Target, the ATP-dependent Clp protease adapter protein ClpS: MAETVVEEETKTSSAVDVPWNVVVHNDPVNLTAYVTRVFQKVFGYSKTRAEKHMLEVHNLGRSIVWTGARERAEAYVEQLHGYLLLSTLEKSV

Starting design, a 93-residue minibinder: GEEEIIEAQLTEEEKELVIEALRYFVDKMEEEGKPDFSILNYLPPKAGIIAGAVMAQWAKLFLSSPTPEEKKEDLEAAREGVEEMEEMFKRMQ

Predicted complex (target, then binder):
């Protein structure tokens, strides 16, 4: 059974309703190598993608690291808190 | 909130002790296959607080990585992080 169809349906459903942003804020204690590694681990991002988000946190003070359904966004924020990152949830609009 | 540790008032000796302790911690974690916090017993209080916070972050990643390959990547990122902190300490002078 192919699983690609399920992913497509889930993404479309999540994108139409009021999506929620998972935001990570800069914290002077956090090393950029650590932040990059956490993003790879939590979101499954490539090192390049994780580094882009890390640089946004480091240079801009914050990054929207994930967007989607509220329940999943809440779980990501809790996970990021478990890695000692400063993270919040916000509506995208 | 989370507890913020912003420490710009370490002496030069304390900064050196933090860096040495972090290197030792990463090396011991690689050798033993688990975090070893014993070096904190030898640090002055301010250095111990800073080093301990960083060690806790790397320990969390290491313990949550299920494969030797992921643990190796964690260790590599931790070593990059030690170098990053050393550079930060030089810029804070």
């Amino acid at each position: 059974m192919a699983e690609t169809v399920v992913e497509e349906e889930t993404k479309t459903s999540s994108a139409v309703d009021v999506p929620w942003n998972v935001v990570v804020h800069n914290d002077p204690v956090n090393l950029t190598a650590y932040v990059t590694r956490v993003f790879q681990k939590v979101f499954g991002y490539s090192k390049t993608r994780a580094e882009k988000h890390m640089l946004e946190v480091h240079n801009l003070g914050r990054s929207i690291v994930w967007t989607g359904a509220r329940e999943r966004a809440e779980a990501y924020v809790e996970q990021l808190h478990g890695y000692l990152l400063l993270s919040t949830l916000e509506k995208s609009v | 909130g989370e507890e913020e540790i912003i420490e710009a008032q370490l002496t030069e000796e304390e900064k050196e002790l933090v860096i040495e302790a972090l290197r030792y911690f990463v090396d011991k974690m690689e050798e033993e296959g688990k975090p070893d916090f014993s070096i904190l017993n030898y640090l002055p209080p301010k250095a111990g607080i800073i080093a301990g916070a960083v060690m806790a972050q790397w320990a969390k990643l290491f313990l949550s990585s299920p494969t030797p390959e992921e643990k190796k990547e964690d260790l590599e990122a931790a070593r990059e992080g030690v170098e990053e902190m050393e550079e930060m300490f030089k810029r804070m002078q």

The site on ClpS includes a loop around N30 and L31, the following helix with T32, A33, Y34, R37 and K41, and a neighbouring patch at Y83 and L84. The binder's helix 4 lays Q57, W58 and L61 around target Y34. Its helix 5 brings E73 and D74 to target R37, and E84 to target T32 and A33.

All structures and outcomes here come from computational prediction, and none has been measured in an experiment. Mutations are always in the binder, and each mutant is compared with the parent, meaning the best design up to that point.

## W58I

With W58I, the modelled interface deteriorates sharply. The tryptophan on helix 4 lies against target A33 and Y34, whereas isoleucine touches target L31 instead. Further along the helix, binder S64 loses its hydrogen bonds to target K41 and Y83. A short, branched side chain probably cannot fill the space of the indole, so the helix may settle differently.

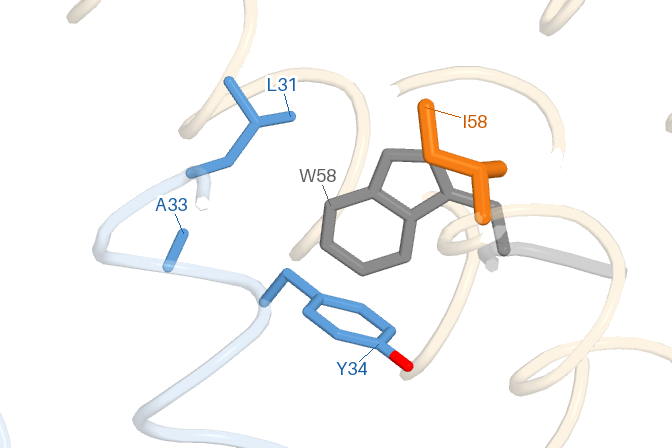
W58I beside target L31, A33 and Y34, with the old side chain in gray, the new one in orange and target residues in blue. These views use one predicted model apiece and draw its polar contacts as dashes; the discussion ignores those that don't recur across predictions.

## L61M

L61M leaves the modelled interface essentially unchanged, so the parent keeps its leucine. From helix 4, both side chains nestle among target Y34, R37, V38, K41 and Y83. Binder E80 gains a salt bridge to target K47, while the S64 backbone loses its hydrogen bond to target K41. Methionine is hydrophobic and close to leucine in size, which likely explains the tolerance.

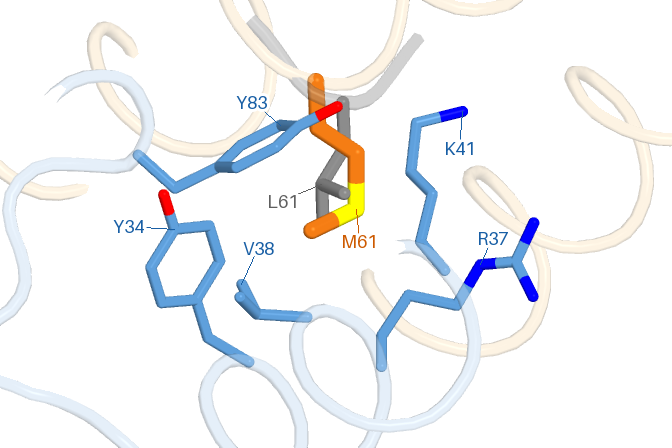
L61M among target Y34, R37, V38, K41 and Y83.

## Q57M+K60A

The modelled interface deteriorates with Q57M+K60A, both on helix 4. Methionine preserves the packing against target Y34 and L84 but cannot replace the glutamine's hydrogen bond to target N30. Alanine at 60 still touches target Y83, and binder W58 loses contact with target A33. The missing hydrogen bond is a plausible cause, although this mutant alone cannot separate the two mutations.

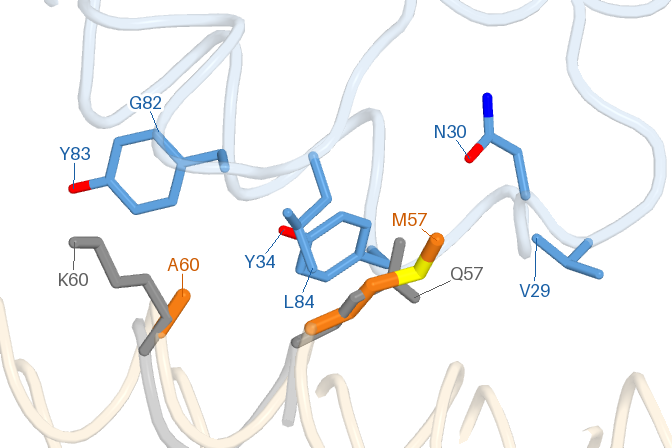
Q57M+K60A with target N30, Y34, Y83 and L84.

## D74Q

D74Q, on helix 5, makes the modelled interface deteriorate. The aspartate's salt bridge with target R37 becomes a hydrogen bond from a neutral amide. Binder E73 gains packing against that arginine, but W58 loses target A33 and S65 no longer bonds to target K41. The cost could come from removing the charge or from accommodating a longer side chain.

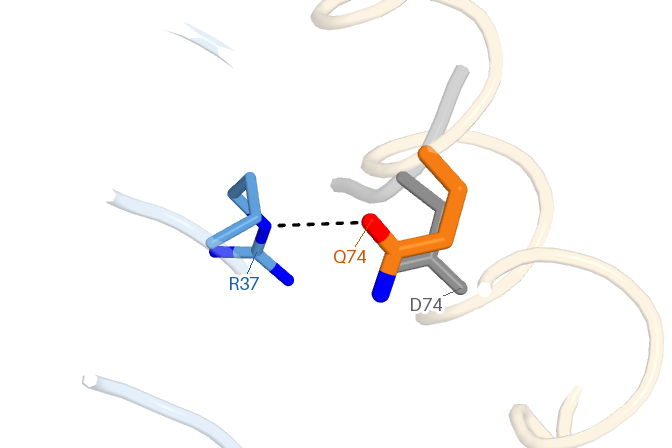
D74Q next to target R37.

## E84Q

Under E84Q, the modelled interface deteriorates badly. The helix 5 glutamate rests against target L31 and T32, hydrogen bonding to the T32 side chain and the backbone of T32 and A33. Glutamine retains the bonds to the T32 side chain and A33 backbone but loses the rest. These target residues begin a helix, where exposed backbone NH groups suit a negative carboxylate, so a neutral amide is probably a poorer cap.

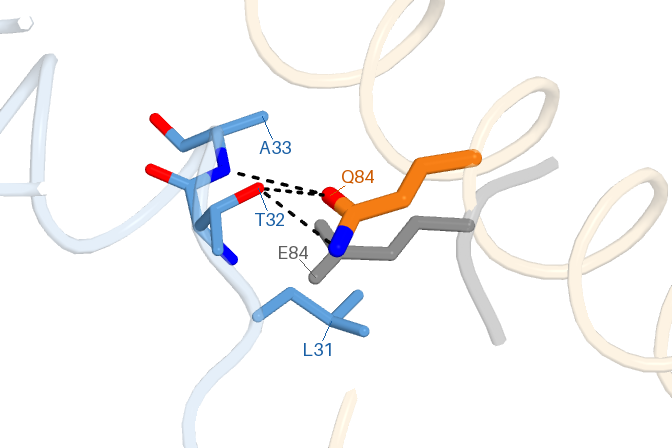
E84Q at target L31, T32 and A33.

## E73K+E84L

E73K+E84L brings a large deterioration in the modelled interface. Lysine at 73 still lies against target R37, but a salt bridge has become a meeting of positive charges. Leucine at 84 has no polar group for the glutamate's hydrogen bonds and only grazes target T32. The binder shifts, bringing its N-terminal residues onto target V29, L31 and H58. Helix 5 loses polar anchors at both positions, and either loss could be responsible.

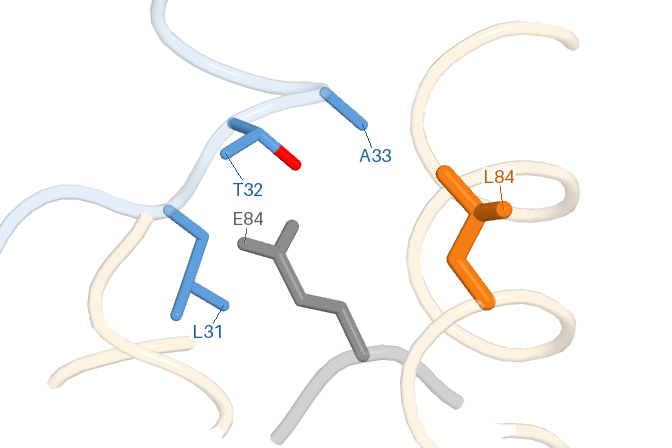
The E84L mutation with target L31, T32 and A33.

## S65M+D74P

The modelled interface deteriorates severely for S65M+D74P. In the loop after helix 4, methionine replaces the serine's hydrogen bond to target K41 with simple packing. Proline at 74 gives up the salt bridge to target R37 and finds no lasting partner. New contacts from binder Q57 and K60 to target L84 do not compensate. Proline lacks a backbone NH and may distort helix 5, though its effect is not isolated here.

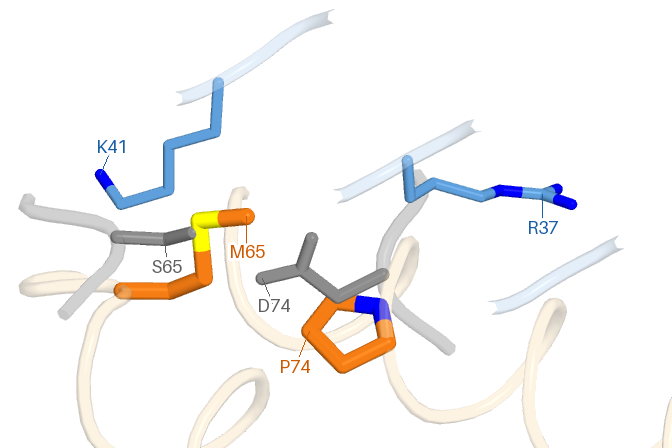
S65M+D74P near target R37 and K41.

## L61D

L61D causes the modelled interface to deteriorate drastically. Leucine sits among the rings of target Y34 and Y83 and the side chains of R37, V38 and K41, while the aspartate mutant cannot be placed reliably on ClpS. Despite the nearby positive charges, this spot appears to behave as a hydrophobic pocket. That reading fits its acceptance of methionine, since burying a carboxylate is much more costly.

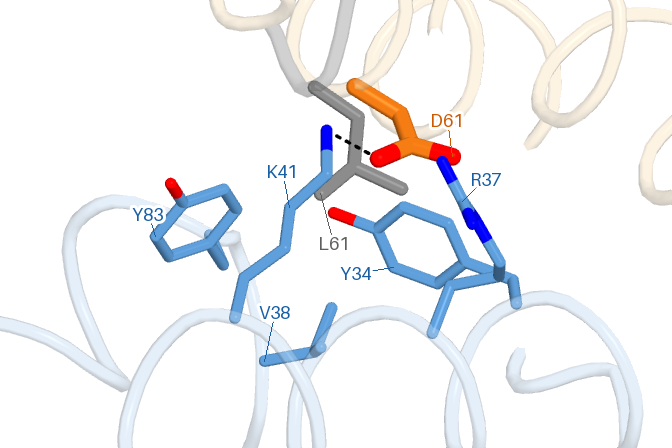
L61D with target Y34, R37, V38, K41 and Y83.

## D74A

With D74A, the modelled interface improves, and this mutant becomes the parent. Alanine abandons the salt bridge to target R37 and makes no persistent contact itself, but the helix 4 contacts rearrange. Binder A53 reaches target V29, Q57 bonds to the backbone of target L84, W58 moves from target A33 and Y34 to L31, and L61 leaves target Y83.

Glutamine also removes the charge yet fares worse, so small size is the likelier advantage. Alanine favors helices too, and may let the binder settle closer to the target loop.

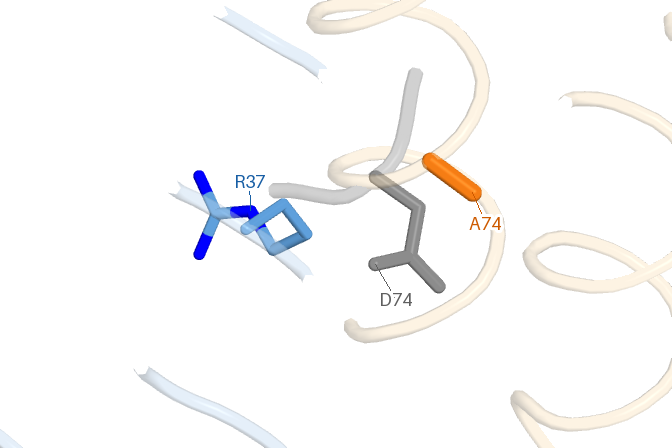
D74A beside target R37.

## E84N

On the new parent, E84N makes the modelled interface deteriorate steeply. The glutamate packs against target L31 and T32 and bonds to the side chain and backbone of T32. With asparagine, no dependable binding arrangement emerges. Being both neutral and shorter, it presumably lacks the charge and the reach to cap the target helix.

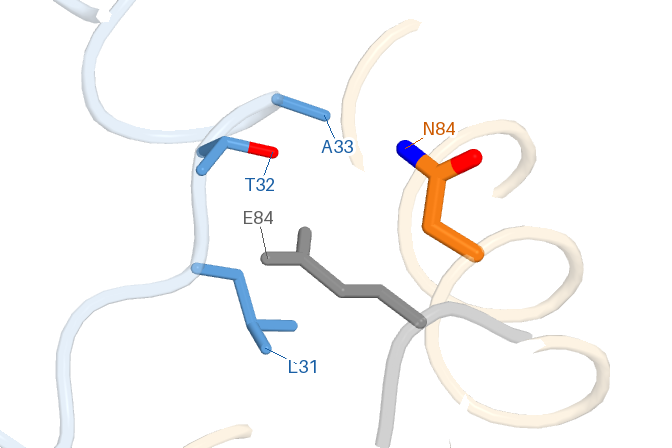
E84N alongside target L31, T32 and A33.

## E84Q+M85F

A major deterioration of the modelled interface follows E84Q+M85F. In the parent, these helix 5 neighbours both lean on target L31, with E84 also bonding to target T32. The mutant's position on ClpS is too uncertain for contacts to be read. E84Q alone is very damaging in the starting design and may be enough here, leaving the effect of phenylalanine unknown.

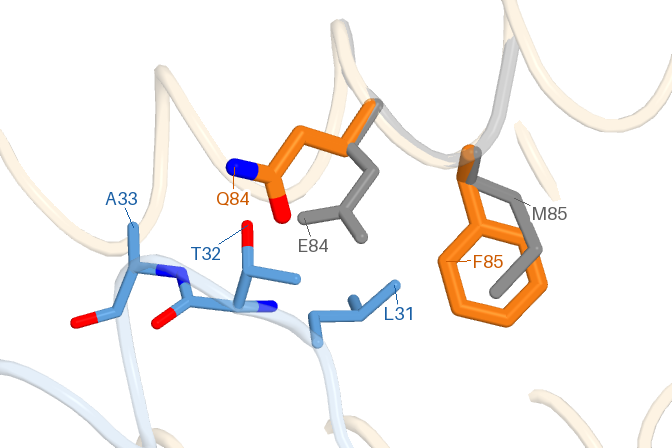
E84Q+M85F laid onto the parent's pose, with target L31, T32 and A33.

## Q57N+W58V

The modelled interface deteriorates greatly with Q57N+W58V. The parent's Q57 bonds to target N30 and the backbone of target L84 while lying against Y34 and L84, and binder W58 covers target L31. Shortening both side chains leaves no trustworthy docking. Asparagine may fall short of the polar partners, and valine may share isoleucine's problem at 58, but their contributions cannot be separated.

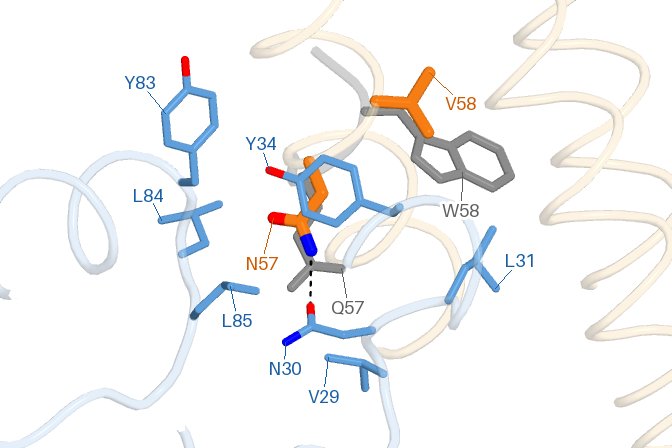
Q57N+W58V facing target N30, L31, Y34 and L84.

## A53M

After A53M, the modelled interface holds about level, and the mutation is not carried forward. Alanine and methionine both touch target V29 from helix 4, with no changes elsewhere. The position seems to have room for a longer side chain without offering it anything more to grip.

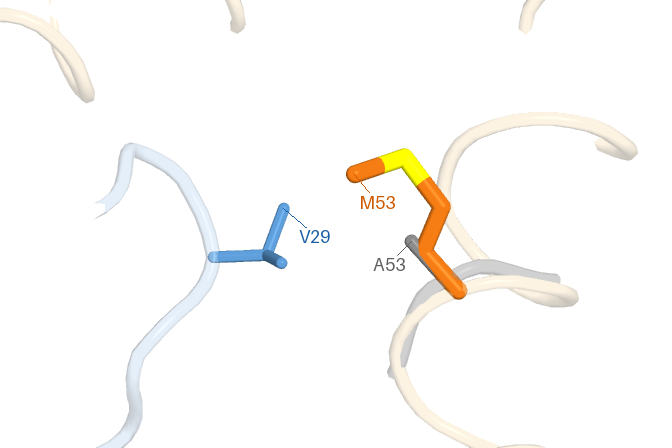
A53M against target V29.

## Q57W

Q57W sees the modelled interface deteriorate heavily. Glutamine links target N30 to the backbone of target L84, whereas the tryptophan mutant has no well-defined placement. An indole is probably too bulky for the space beside target Y34, and it cannot reproduce an amide's pairing of hydrogen bond donor and acceptor.

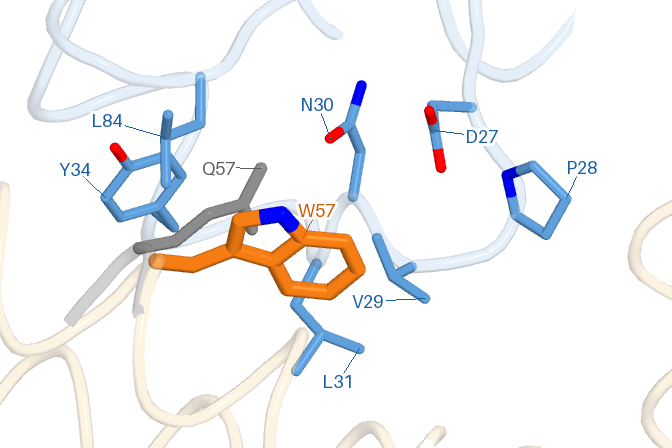
Q57W superimposed on the parent's pose, near target V29, N30, Y34 and L84.

## K60A

The modelled interface improves with K60A, which joins D74A in the parent. Lysine lies against target G82 and Y83, and alanine retains only Y83. Meanwhile, binder S64 gains a hydrogen bond to that tyrosine and W58 regains target Y34. Trimming a long, flexible side chain may let helix 4 seat better. This also points to Q57M as the liability in Q57M+K60A, although the parents differ.

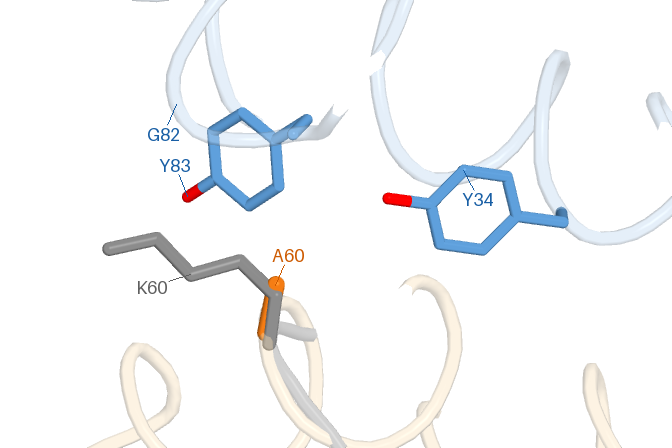
K60A with target Y34, G82 and Y83.

## E3H

E3H makes no appreciable difference to the modelled interface, so the parent stands. Neither glutamate nor histidine keeps up a contact with ClpS from this position on helix 1, which is consistent with the neutral result.

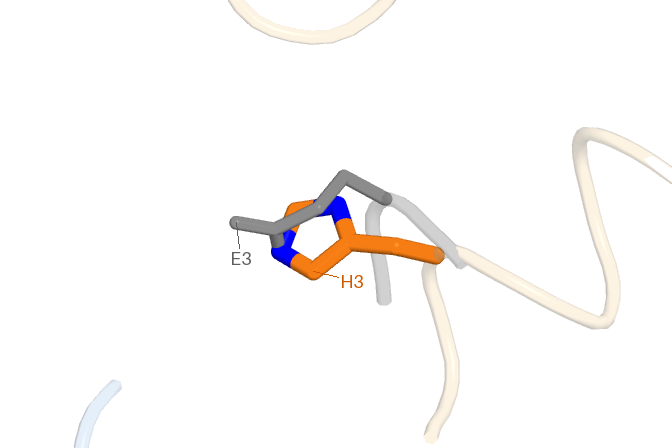
E3H, with no target residue near enough to be drawn.

## A56V+E84D

For A56V+E84D, the deterioration in the modelled interface is large. The parent's A56, on helix 4, only brushes target L84, while binder E84 bonds to target T32. The mutant has no reliable pose. Aspartate keeps the charge but is one methylene shorter, so reach may matter at 84, though added bulk at 56 could also be to blame.

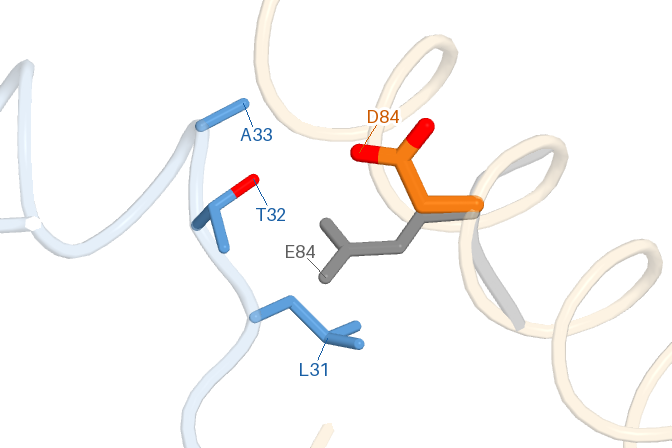
E84D overlaid on the parent's pose, with target L31, T32 and A33.

## E3H+A77V

E3H+A77V improves the modelled interface, and both mutations pass into the parent. On helix 5, alanine at 77 touches only target A33, whereas valine spans A33, Y34 and R37. Histidine at 3 just skims target H58. Binder W58 loses target Y34, and E80 loses target A33. Since E3H alone is neutral on the same parent, A77V probably supplies the gain by filling spare space against the target helix.

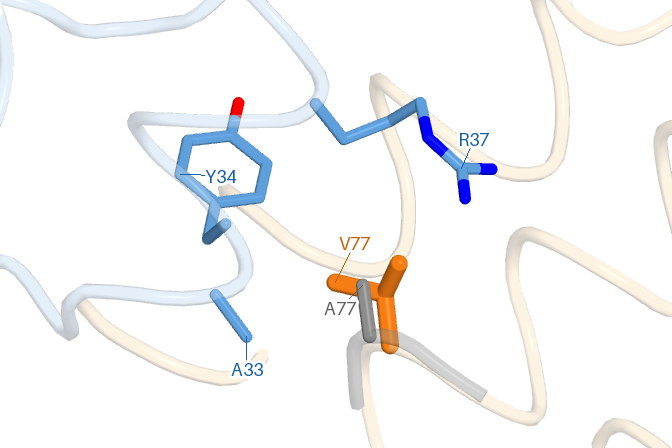
A77V against target A33, Y34 and R37.

## A56V+A74L

With A56V+A74L, the modelled interface deteriorates strongly. Valine at 56 turns a glancing contact with target L84 into real packing, while leucine at 74 loses the alanine's faint touch on target R37. Binder L61 regains target Y83, but V77 comes off target Y34. These modest changes do not fully explain so large a drop. Extra bulk at either position may disturb how the helices sit, and neither mutation is kept.

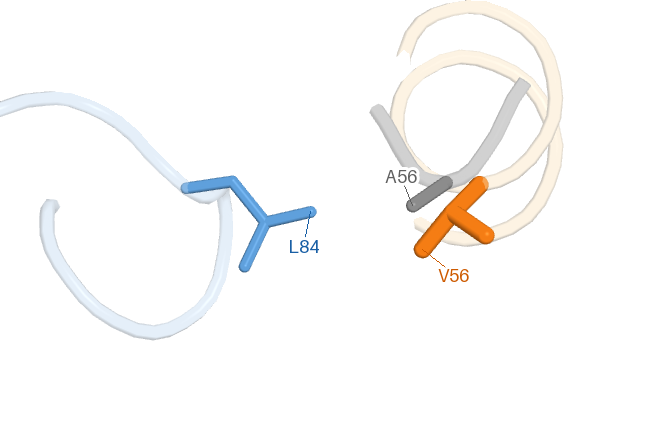
A56V next to target L84.

## The resulting design

The best design overall carries E3H+K60A+D74A+A77V. Its modelled interface is greatly improved over the start and is predicted with confidence.

Final sequence: GEHEIIEAQLTEEEKELVIEALRYFVDKMEEEGKPDFSILNYLPPKAGIIAGAVMAQWAALFLSSPTPEEKKEALEVAREGVEEMEEMFKRMQ

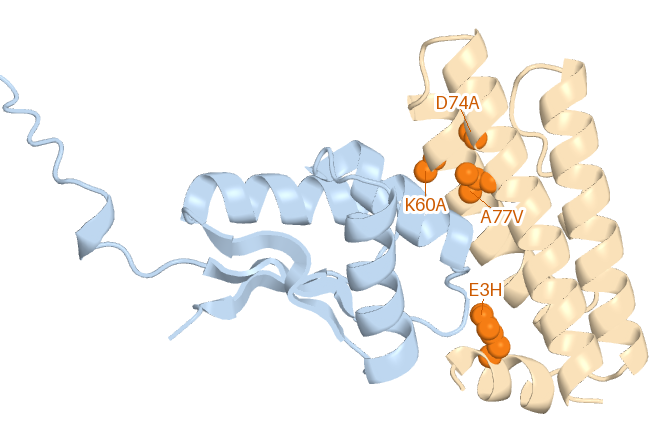
The whole final complex, with ClpS in pale blue, the binder in pale orange and side chains that differ from the start as orange spheres.

## What ClpS wants from a binder

The predictions favor a hydrophobic centre held between precisely placed polar groups. Binder position 84 wants glutamate, bonding to target T32 at the start of its helix, and every mutant that replaces it fares much worse. Position 57 favors glutamine, which connects target N30 with the L84 backbone. At the centre, leucine or methionine at 61 and valine at 77 suit target Y34 and R37. Tryptophan is the safest choice at 58, although it is not among the final design's steady contacts.

Around this centre, the final model pairs binder E73 with target R37, E70 with target K41, and S64 with target K41 and Y83. Binder E2, I6, A53 and M85 meet the target loop at N26, P28, V29 and L31, respectively.

Alanine is favored at binder positions 60 and 74, even at the price of a salt bridge. The predictions argue against a carboxylate at 61, a small branched residue at 58, and departures from the length and polarity of Q57 or E84. Bulk at 56 and leucine or proline at 74 also look risky, though that evidence comes only from double mutants.